The target is a DUF4145 domain-containing protein from Pseudomonas.

Target sequence: MPLVNDMQRLVERTIDHLGGLERFHKVINTELTDMTRRWELDVTNIGRILRSHLYVEYYLTEHIAKANPRLGDLSQARLTFAQKLSLLDTSHDRLRGLVSGLRQINAVRNRLAHRLEAMLTAEDVQIFLTHPLFSAMRIEGAKPSTPSVEPIDVLEKFAQFAAHLLANEFSEFAMAVGKAVDEDIAQRNS

Starting binder sequence: MTEAELFIDFLVQKLKNGTFTEYAEYVRSNEKYTEEEKKEALDPADYNWSILSDDQVERYRKSL

Computed backbone of the complex, before any changes:
């Protein structure tokens, strides 16, 4: 058929432009491999990072609202994650050292939102490991083994750790326990 | 132990031990905890340890 002969000639001309049959195969295989790799990026880890960020932001927003009841409805202000962090009172001992880790979760999430091939690395999560309590809990909780060093595992655990510290500052249960402790101390001093 | 009793016990042990490392040693060495209870108590994602602040624990221990 004439159409088949025209297609064969197009293929031959394409091969010639690429520098021969061997190079034709190398070029097309390289391009297809790259396309497949970019499409098959690990969606699960991207989703875990996004969930971690959303989880932290929920409790950060709740914390800021409870700490500043005179500010009214903060949802209308459309505050960014970074702006919410700037409102956090870091003089509280539960919150000590969280800001740098929370800022890093936000930076990681923003980077992945803008770069198709961005990957989570050990350097990305190093700041979380500098938090003394988080680090102690990881080490002690993993014994007799060692804690996971996979960056996604570290980030996800820190997000839950940080979110729960934010939540417990104003938890009704935590406040009741704290009042009971304060009363017991006062009774001893009397 | 019930979940409520276990939670209260963990809080009491935090007050007595003062640091997470001391708390973890107590929990791991104590036969009254099941292996599942030990694992949950030492998980960074568990909220039990953060119920009391470091300041509250320090003040309580100084009152002993």
């Amino acid at each position: 058929m004439p159409l088949v002969n025209d297609m064969q000639r197009l293929v031959e001309r394409t091969i010639d432009h690429l520098g021969g049959l061997e190079r034709f195969h190398k070029v097309i295989n390289t391009e297809l491999t790259d396309m497949t790799r970019r499409w098959e990026l690990d969606v699960t880890n991207i989703g875990r990072i996004l969930r971690s960020h959303l989880y932290v932001e929920y409790y950060l927003t709740e914390h800021i609202a409870k700490a500043n009841p005179r500010l009214g409805d903060l949802s209308q202000a459309r505050l960014t994650f970074a702006q919410k962090l700037s409102l956090l009172d870091t003089s509280h001992d539960r919150l000590r050292g969280l800001v740098s880790g929370l800022r890093q979760i936000n930076a990681v999430r923003n980077r992945l939102a803008h770069r198709l091939e961005a990957m989570l690395t050990a350097e990305d999560v190093q700041i979380f490991l500098t938090h003394p309590l988080f680090s102690a809990m990881r080490i002690e909780g993993a014994k007799p083994s060692t804690p996971s060093v996979e960056p996604i595992d570290v980030l996800e655990k820190f997000a839950q750790f940080a979110a729960h510290l934010l939540a417990n500052e104003f938890s009704e249960f935590a406040m009741a326990v704290g009042k009971a402790v304060d009363e017991d101390i006062a009774q001893r001093n009397s | 132990m019930t979940e409520a009793e276990l939670f209260i016990d963990f809080l009491v042990q935090k007050l007595k031990n003062g640091t997470f490392t001391e708390y973890a040693e107590y929990v791991r060495s104590n036969e009254k905890y099941t292996e599942e209870e030990k694992k949950e108590a030492l998980d960074p994602a568990d909220y039990n340890w953060s119920i009391l602040s470091d300041d509250q624990v320090e003040r309580y221990r100084k009152s002993l």

All structures and outcomes here come from computation, and none was measured in the laboratory.

The first candidate, L42I+Y60H, is a far poorer predicted binder than the starting design, our initial reference. Binder Leu42 only grazes the target, whereas Tyr60, in the fourth helix, lies against target Val181, Asp184, Ile185 and Arg188 and hydrogen-bonds to Arg188. The smaller histidine may cover that surface less well, but the candidate cannot be placed reliably, so its contacts are unknown.

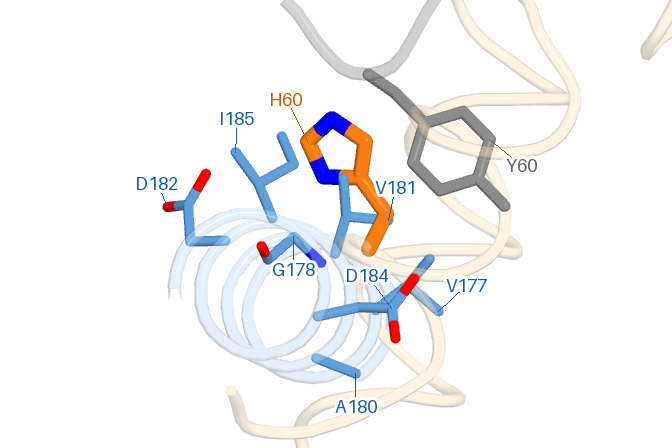
Y60H laid onto the reference pose near target Val181, Asp184 and Ile185, with the old side chain gray, the new one orange and target residues blue. In every panel, a dashed line is a polar contact in that particular model; the discussion ignores those that don't recur across predictions.

With F20L+T21E+I51D, predicted binding is reduced. In the binder's third helix, Ile51 rests on target Phe173, Ala174 and Val177; aspartate leaves this hydrophobic patch and hydrogen-bonds to target Asn168. In the second helix, Leu20 loses the phenylalanine's contact with target Leu133, and Glu21 brings a negative charge close to target Glu140. Each change could contribute.

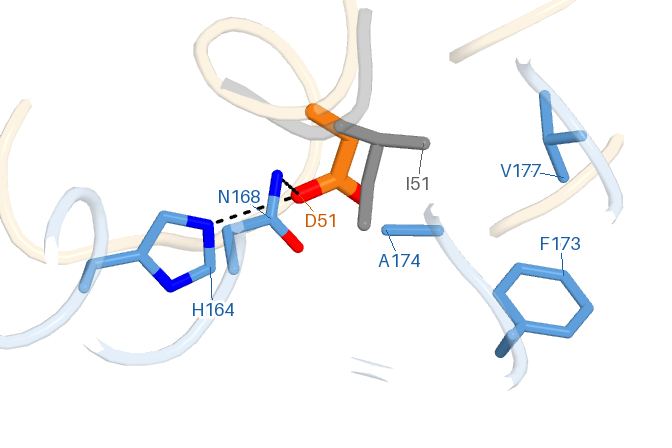
I51D with target Asn168, Phe173, Ala174 and Val177.

F20Y+Y47W+S50R leaves predicted binding essentially unchanged. Binder Tyr20 keeps the phenylalanine's contacts, and Trp47 reaches target Phe173 as well as His164. Binder Arg50 gives up the serine's hydrogen bond to target Asn168 but adds packing against target Leu133 and Phe161. Some contacts with target Arg94 and Asp93 disappear elsewhere, so gains and losses may cancel.

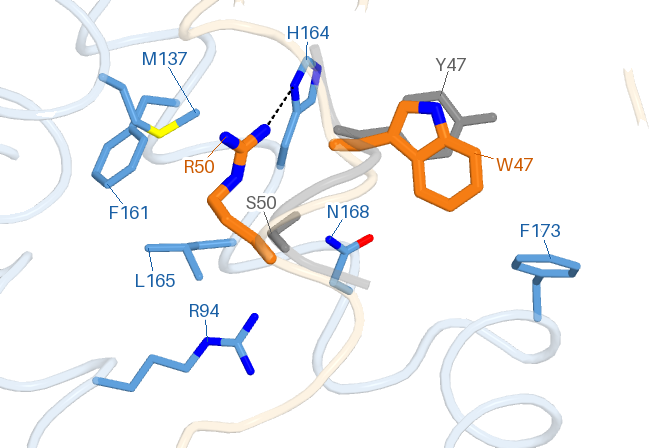
S50R and Y47W with target Phe161, His164, Leu165, Asn168 and Phe173.

P44W+L52Y+D54V is expected to be a much weaker binder. In the reference, binder Pro44 sits against target Phe134, Met137 and Arg138, the loop residue Leu52 touches target Val177 and Val181, and Asp54 makes a backbone hydrogen bond to target Asp93 despite their like charges. No trustworthy complex emerges, which leaves the cause unresolved.

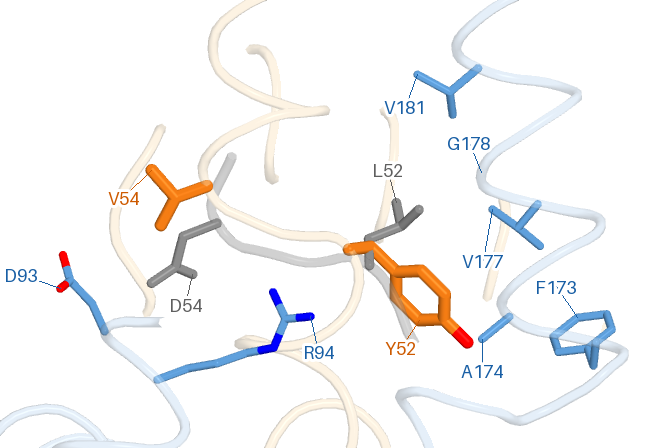
L52Y and D54V with target Asp93, Arg94, Val177 and Val181.

Predicted binding falls sharply with L42P+D46E, again without a dependable placement. Both original residues hardly meet the target, so their contacts offer no explanation. Proline lacks the backbone NH that helices use for hydrogen bonding, and it may distort the binder's third helix.

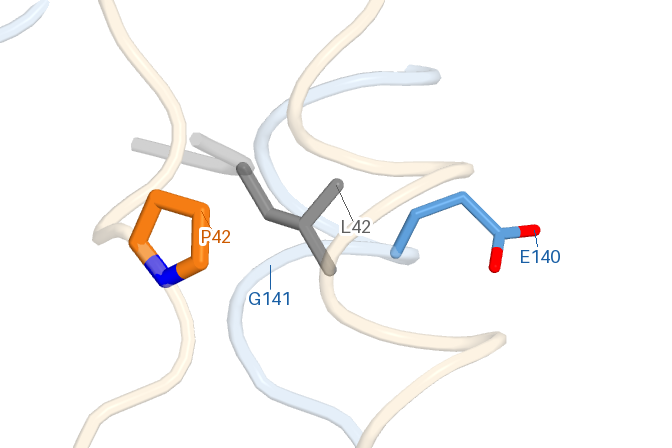
L42P laid onto the reference pose beside target Glu140 and Gly141.

I51V+Q56R is a better predicted binder. Binder Val51 loses a backbone hydrogen bond to target Arg94 but stays on target Phe173, Ala174 and Val177. In the binder's fourth helix, Gln56 hydrogen-bonds to target Arg94; arginine instead forms a salt bridge with target Asp182 and a hydrogen bond to the backbone of target Gly178. Its length and positive charge plausibly suit this acidic site, though the substitutions are not tested separately. Both are carried into the new reference.

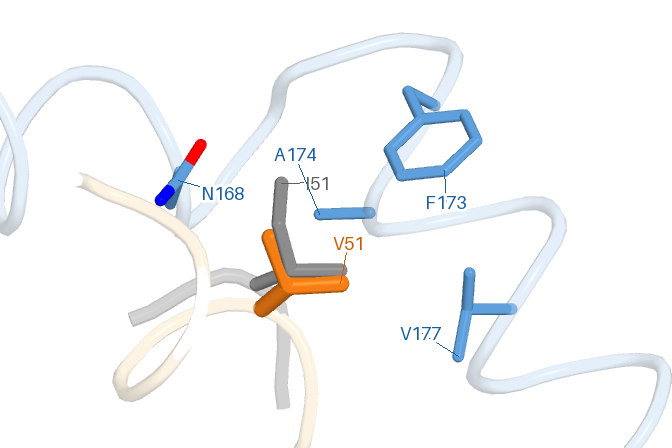
I51V with target Phe173, Ala174 and Val177.

R28H+V51R+L52M is expected to be a weaker binder than this reference. Binder Arg51 abandons the patch that valine covers and only brushes target Asn168. Binder His28 keeps hydrogen bonds to target Glu140 but loses the salt bridge, while Met52 touches target Val177 as well as Val181. Charges of both signs have now left the patch, suggesting that position 51 needs a nonpolar side chain.

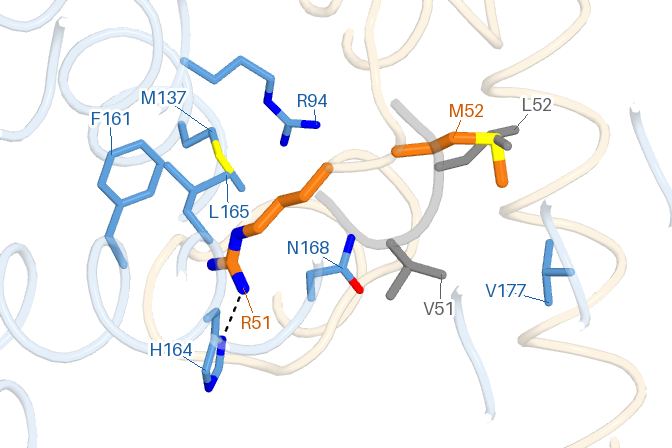
V51R and L52M, with the old binder laid onto the new pose, near target Asn168 and Val177.

For F7H+R59K+Y60H, predicted binding is greatly reduced, and the binder's position is uncertain. In the reference, Phe7 of the binder's first helix covers target Phe173 and Val177, Arg59 pairs with target Asp182, and Tyr60 spans target Val181, Ile185 and Arg188. Lysine preserves the charge, so replacing large aromatic rings with more polar histidines seems the likelier cost.

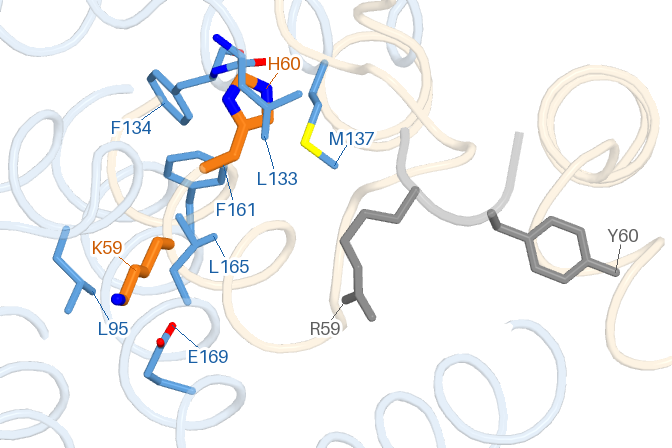
Y60H and R59K laid onto the reference pose, with target Leu133, Phe134, Met137 and Phe161 drawn.

T21H+L42Y+S50D is a far poorer predicted binder, with no credible docked arrangement. Binder Thr21 touches target Glu140, Leu42 is peripheral, and Ser50 lies against target Leu165 while hydrogen-bonding to target Arg94 and Asn168. A short, charged aspartate may be costly beside that leucine, but this is the third different substitution of Leu42 in a sharply weakened prediction, so that position is also suspect.

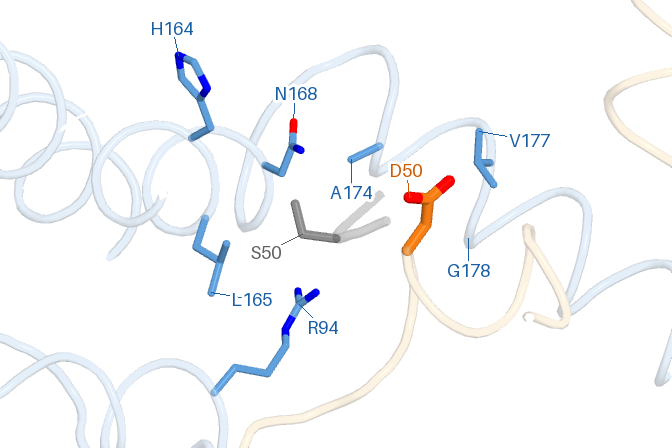
S50D laid onto the reference pose among target Arg94, Leu165 and Asn168.

R56V+S63M lowers predicted binding. Binder Val56 touches target Gly178 and Val181 but cannot make the arginine's salt bridge or hydrogen bond. Binder Met63 adds packing on target Arg188 to the serine's contact with Ile185. The added packing apparently does not repay the lost polar interactions.

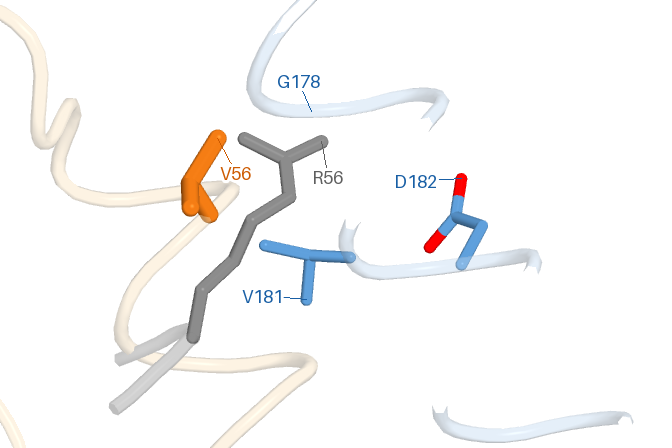
R56V with target Gly178, Val181 and Asp182.

With L11I+P44F+Y47T, predicted binding is improved. Binder Ile11, like the leucine, scarcely reaches target Val177, and Phe44 finds no consistent partner where proline had several. The smaller Thr47 retains contact with target His164 and the backbone hydrogen bond to target Asn168. Binder Ser50 and Val51 gain contacts with target Arg94, while Asp43 loses its salt bridge to target Lys157. The third helix may be settling differently, but the contacts do not clearly explain the gain. This candidate becomes the reference.

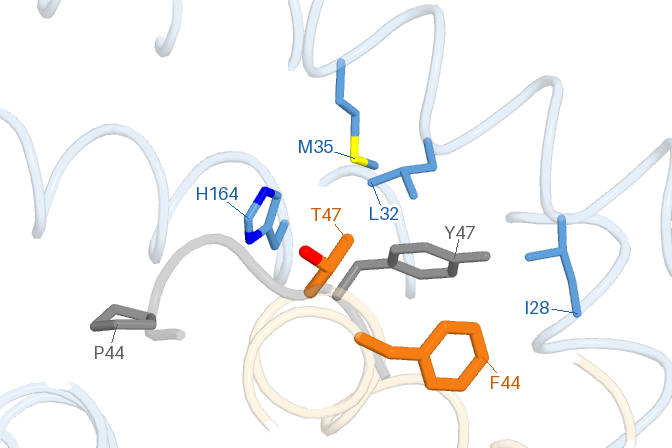
Y47T and P44F, with the old binder laid onto the new pose, near target Ile28, Leu32, Met35 and His164.

F44W+N48F is expected to be a stronger binder still. Previously, binder Phe44 has no stable contact and Asn48 merely skims target Asn168 and Phe173. Now Trp44 and Phe48, a helical turn apart, both press on target Phe173. Enclosing that ring with aromatic side chains probably buries more nonpolar surface, outweighing binder Val51's lost contacts with target Arg94 and Val177. Both substitutions join the reference. Trp44 also appeared in a much weaker prediction earlier, so its companions or the surrounding sequence seem to matter.

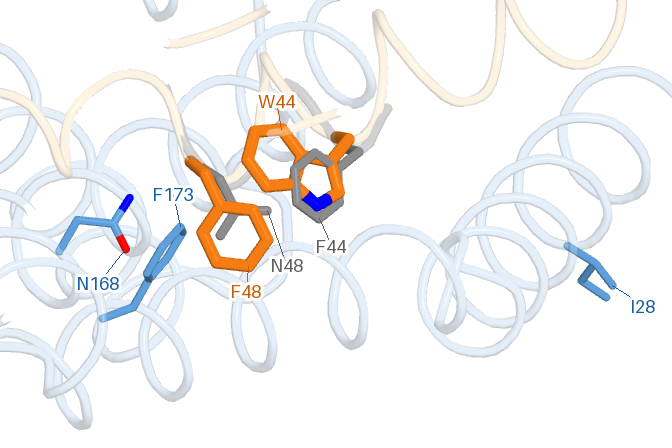
N48F and F44W with target Ile28, Asn168 and Phe173.

D46M+L64I makes no appreciable difference to predicted binding. Binder Met46 packs against target Met137 and Gly141, and the terminal Ile64 against target Arg188, where the original residues make only glancing contact. Extra packing at these margins seems to add little, and the reference stands.

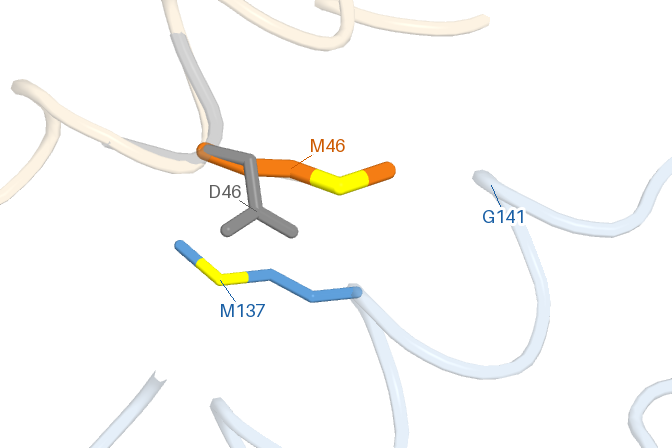
D46M, with the old binder laid onto the new pose, beside target Met137 and Gly141.

T21K+W49F+S50Y is a much poorer predicted binder. Binder Trp49 covers target Leu133 and Met137, a surface the smaller phenylalanine largely leaves. Binder Tyr50 spreads onto those residues but loses the serine's hydrogen bond to target Asn168, and Lys21 touches target Glu140 without a salt bridge. Since Arg50 lost the same hydrogen bond with no net cost, removing the tryptophan is a plausible cause, though not an isolated one.

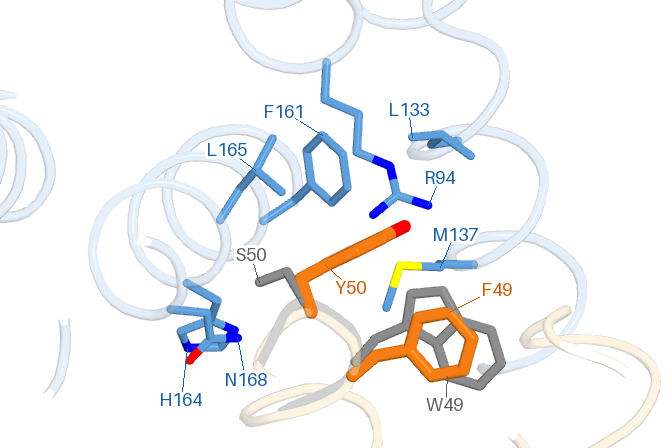
S50Y and W49F with target Leu133, Met137, Leu165 and Asn168.

Predicted binding drops steeply with F7E+A45P. Binder Glu7 all but loses the phenylalanine's hold on target Phe173 and Val177. Binder Ile8 and Ile11 move in, but Trp44 and Phe48 both lose target Phe173. Pro45 gains contact with target Met137 yet may disturb the third helix. Either the charge or the proline could be breaking up the aromatic cluster.

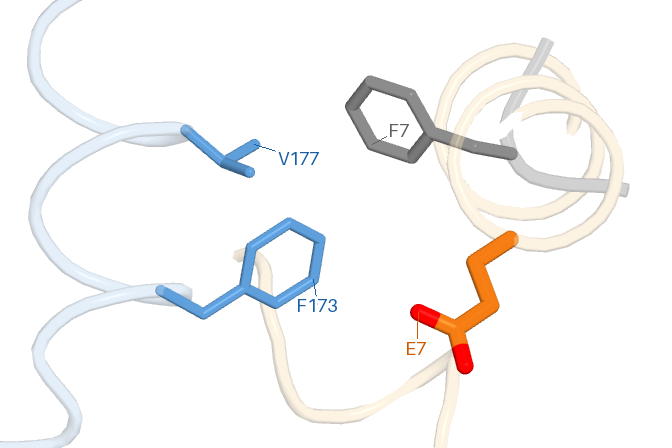
F7E with target Phe173 and Val177.

R28W+L64N is about as good a predicted binder as the reference. Binder Arg28 forms a salt bridge with target Glu140 but lies near the like charge of target Lys143; tryptophan removes both interactions and packs on the lysine. Binder Asn64 gains a hydrogen bond to target Arg188 while Ser63 loses contact with target Ile185. These exchanges appear to balance, and neither substitution is kept.

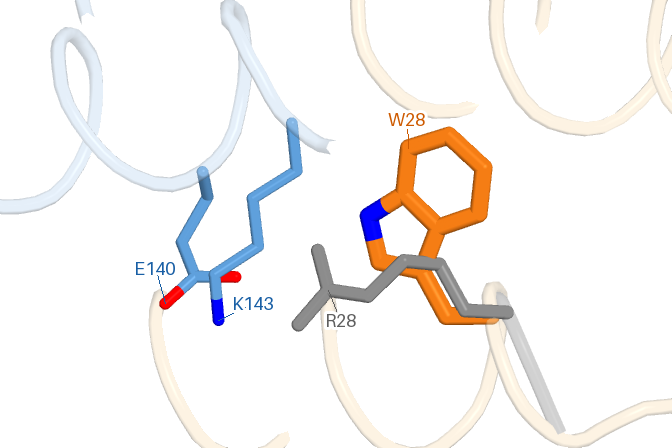
R28W with target Glu140 and Lys143.

F7L+F20M+R56H is expected to be a far weaker binder. Binder Leu7 keeps target Phe173 but loses Val177, and Met20 trades target Glu140 for Ala136 while staying on Met137. Binder His56 hydrogen-bonds to target Asp182, replacing the salt bridge, and loses the bond to the backbone of target Gly178. The decline may reflect losses at all three sites.

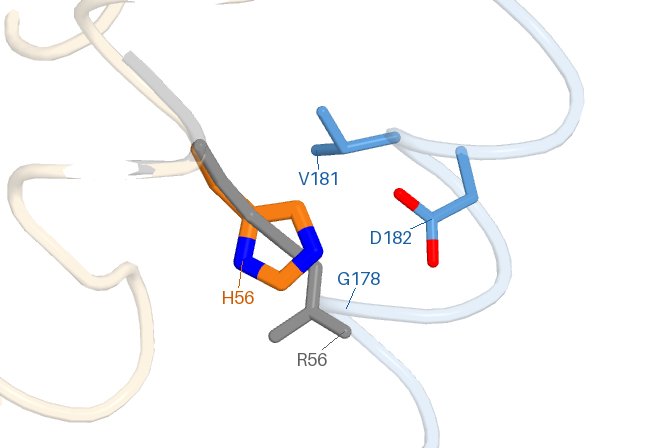
R56H with target Gly178, Val181 and Asp182.

The best design overall is the reference reached with F44W+N48F. It carries L11I+P44W+Y47T+N48F+I51V+Q56R relative to the start and is a far better predicted binder, with a confidently modelled interface.

Final binder sequence: MTEAELFIDFIVQKLKNGTFTEYAEYVRSNEKYTEEEKKEALDWADTFWSVLSDDRVERYRKSL

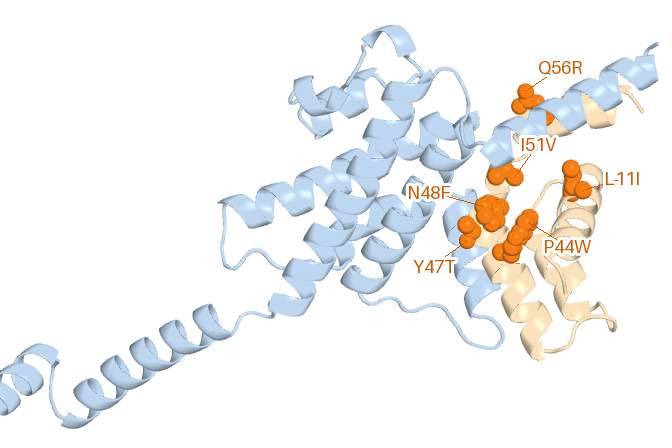
The final complex, with the target pale blue, the binder pale orange and side chains that differ from the start as orange spheres.

The predictions favor a hydrophobic center around target Phe173, Ala174 and Val177, covered by aromatic side chains at binder positions 7, 44 and 48 and aliphatic ones at 51 and 52. Beside it, they favor binder Trp49 over target Leu133 and Met137, and an aromatic ring at binder position 20 against target Met137 and Glu140. Small polar residues, binder Thr47 and Ser50, suffice to engage target Asn168. Along the binder's fourth helix, the preferred arrangement pairs Arg56 and Arg59 with target Asp182 and Asp55 with target Arg94, and lays Tyr60 across target Val181, Ile185 and Arg188. Binder positions 28, 46 and 64 appear more permissive.

The predictions disfavor charges at binder positions 7 and 51, smaller or more flexible replacements for the aromatics at 7, 20, 49 and 60, the loss of Arg56, and new prolines in the third helix. They also suggest leaving binder Leu42 alone. Because every candidate combines substitutions, each preference for a single position remains an inference.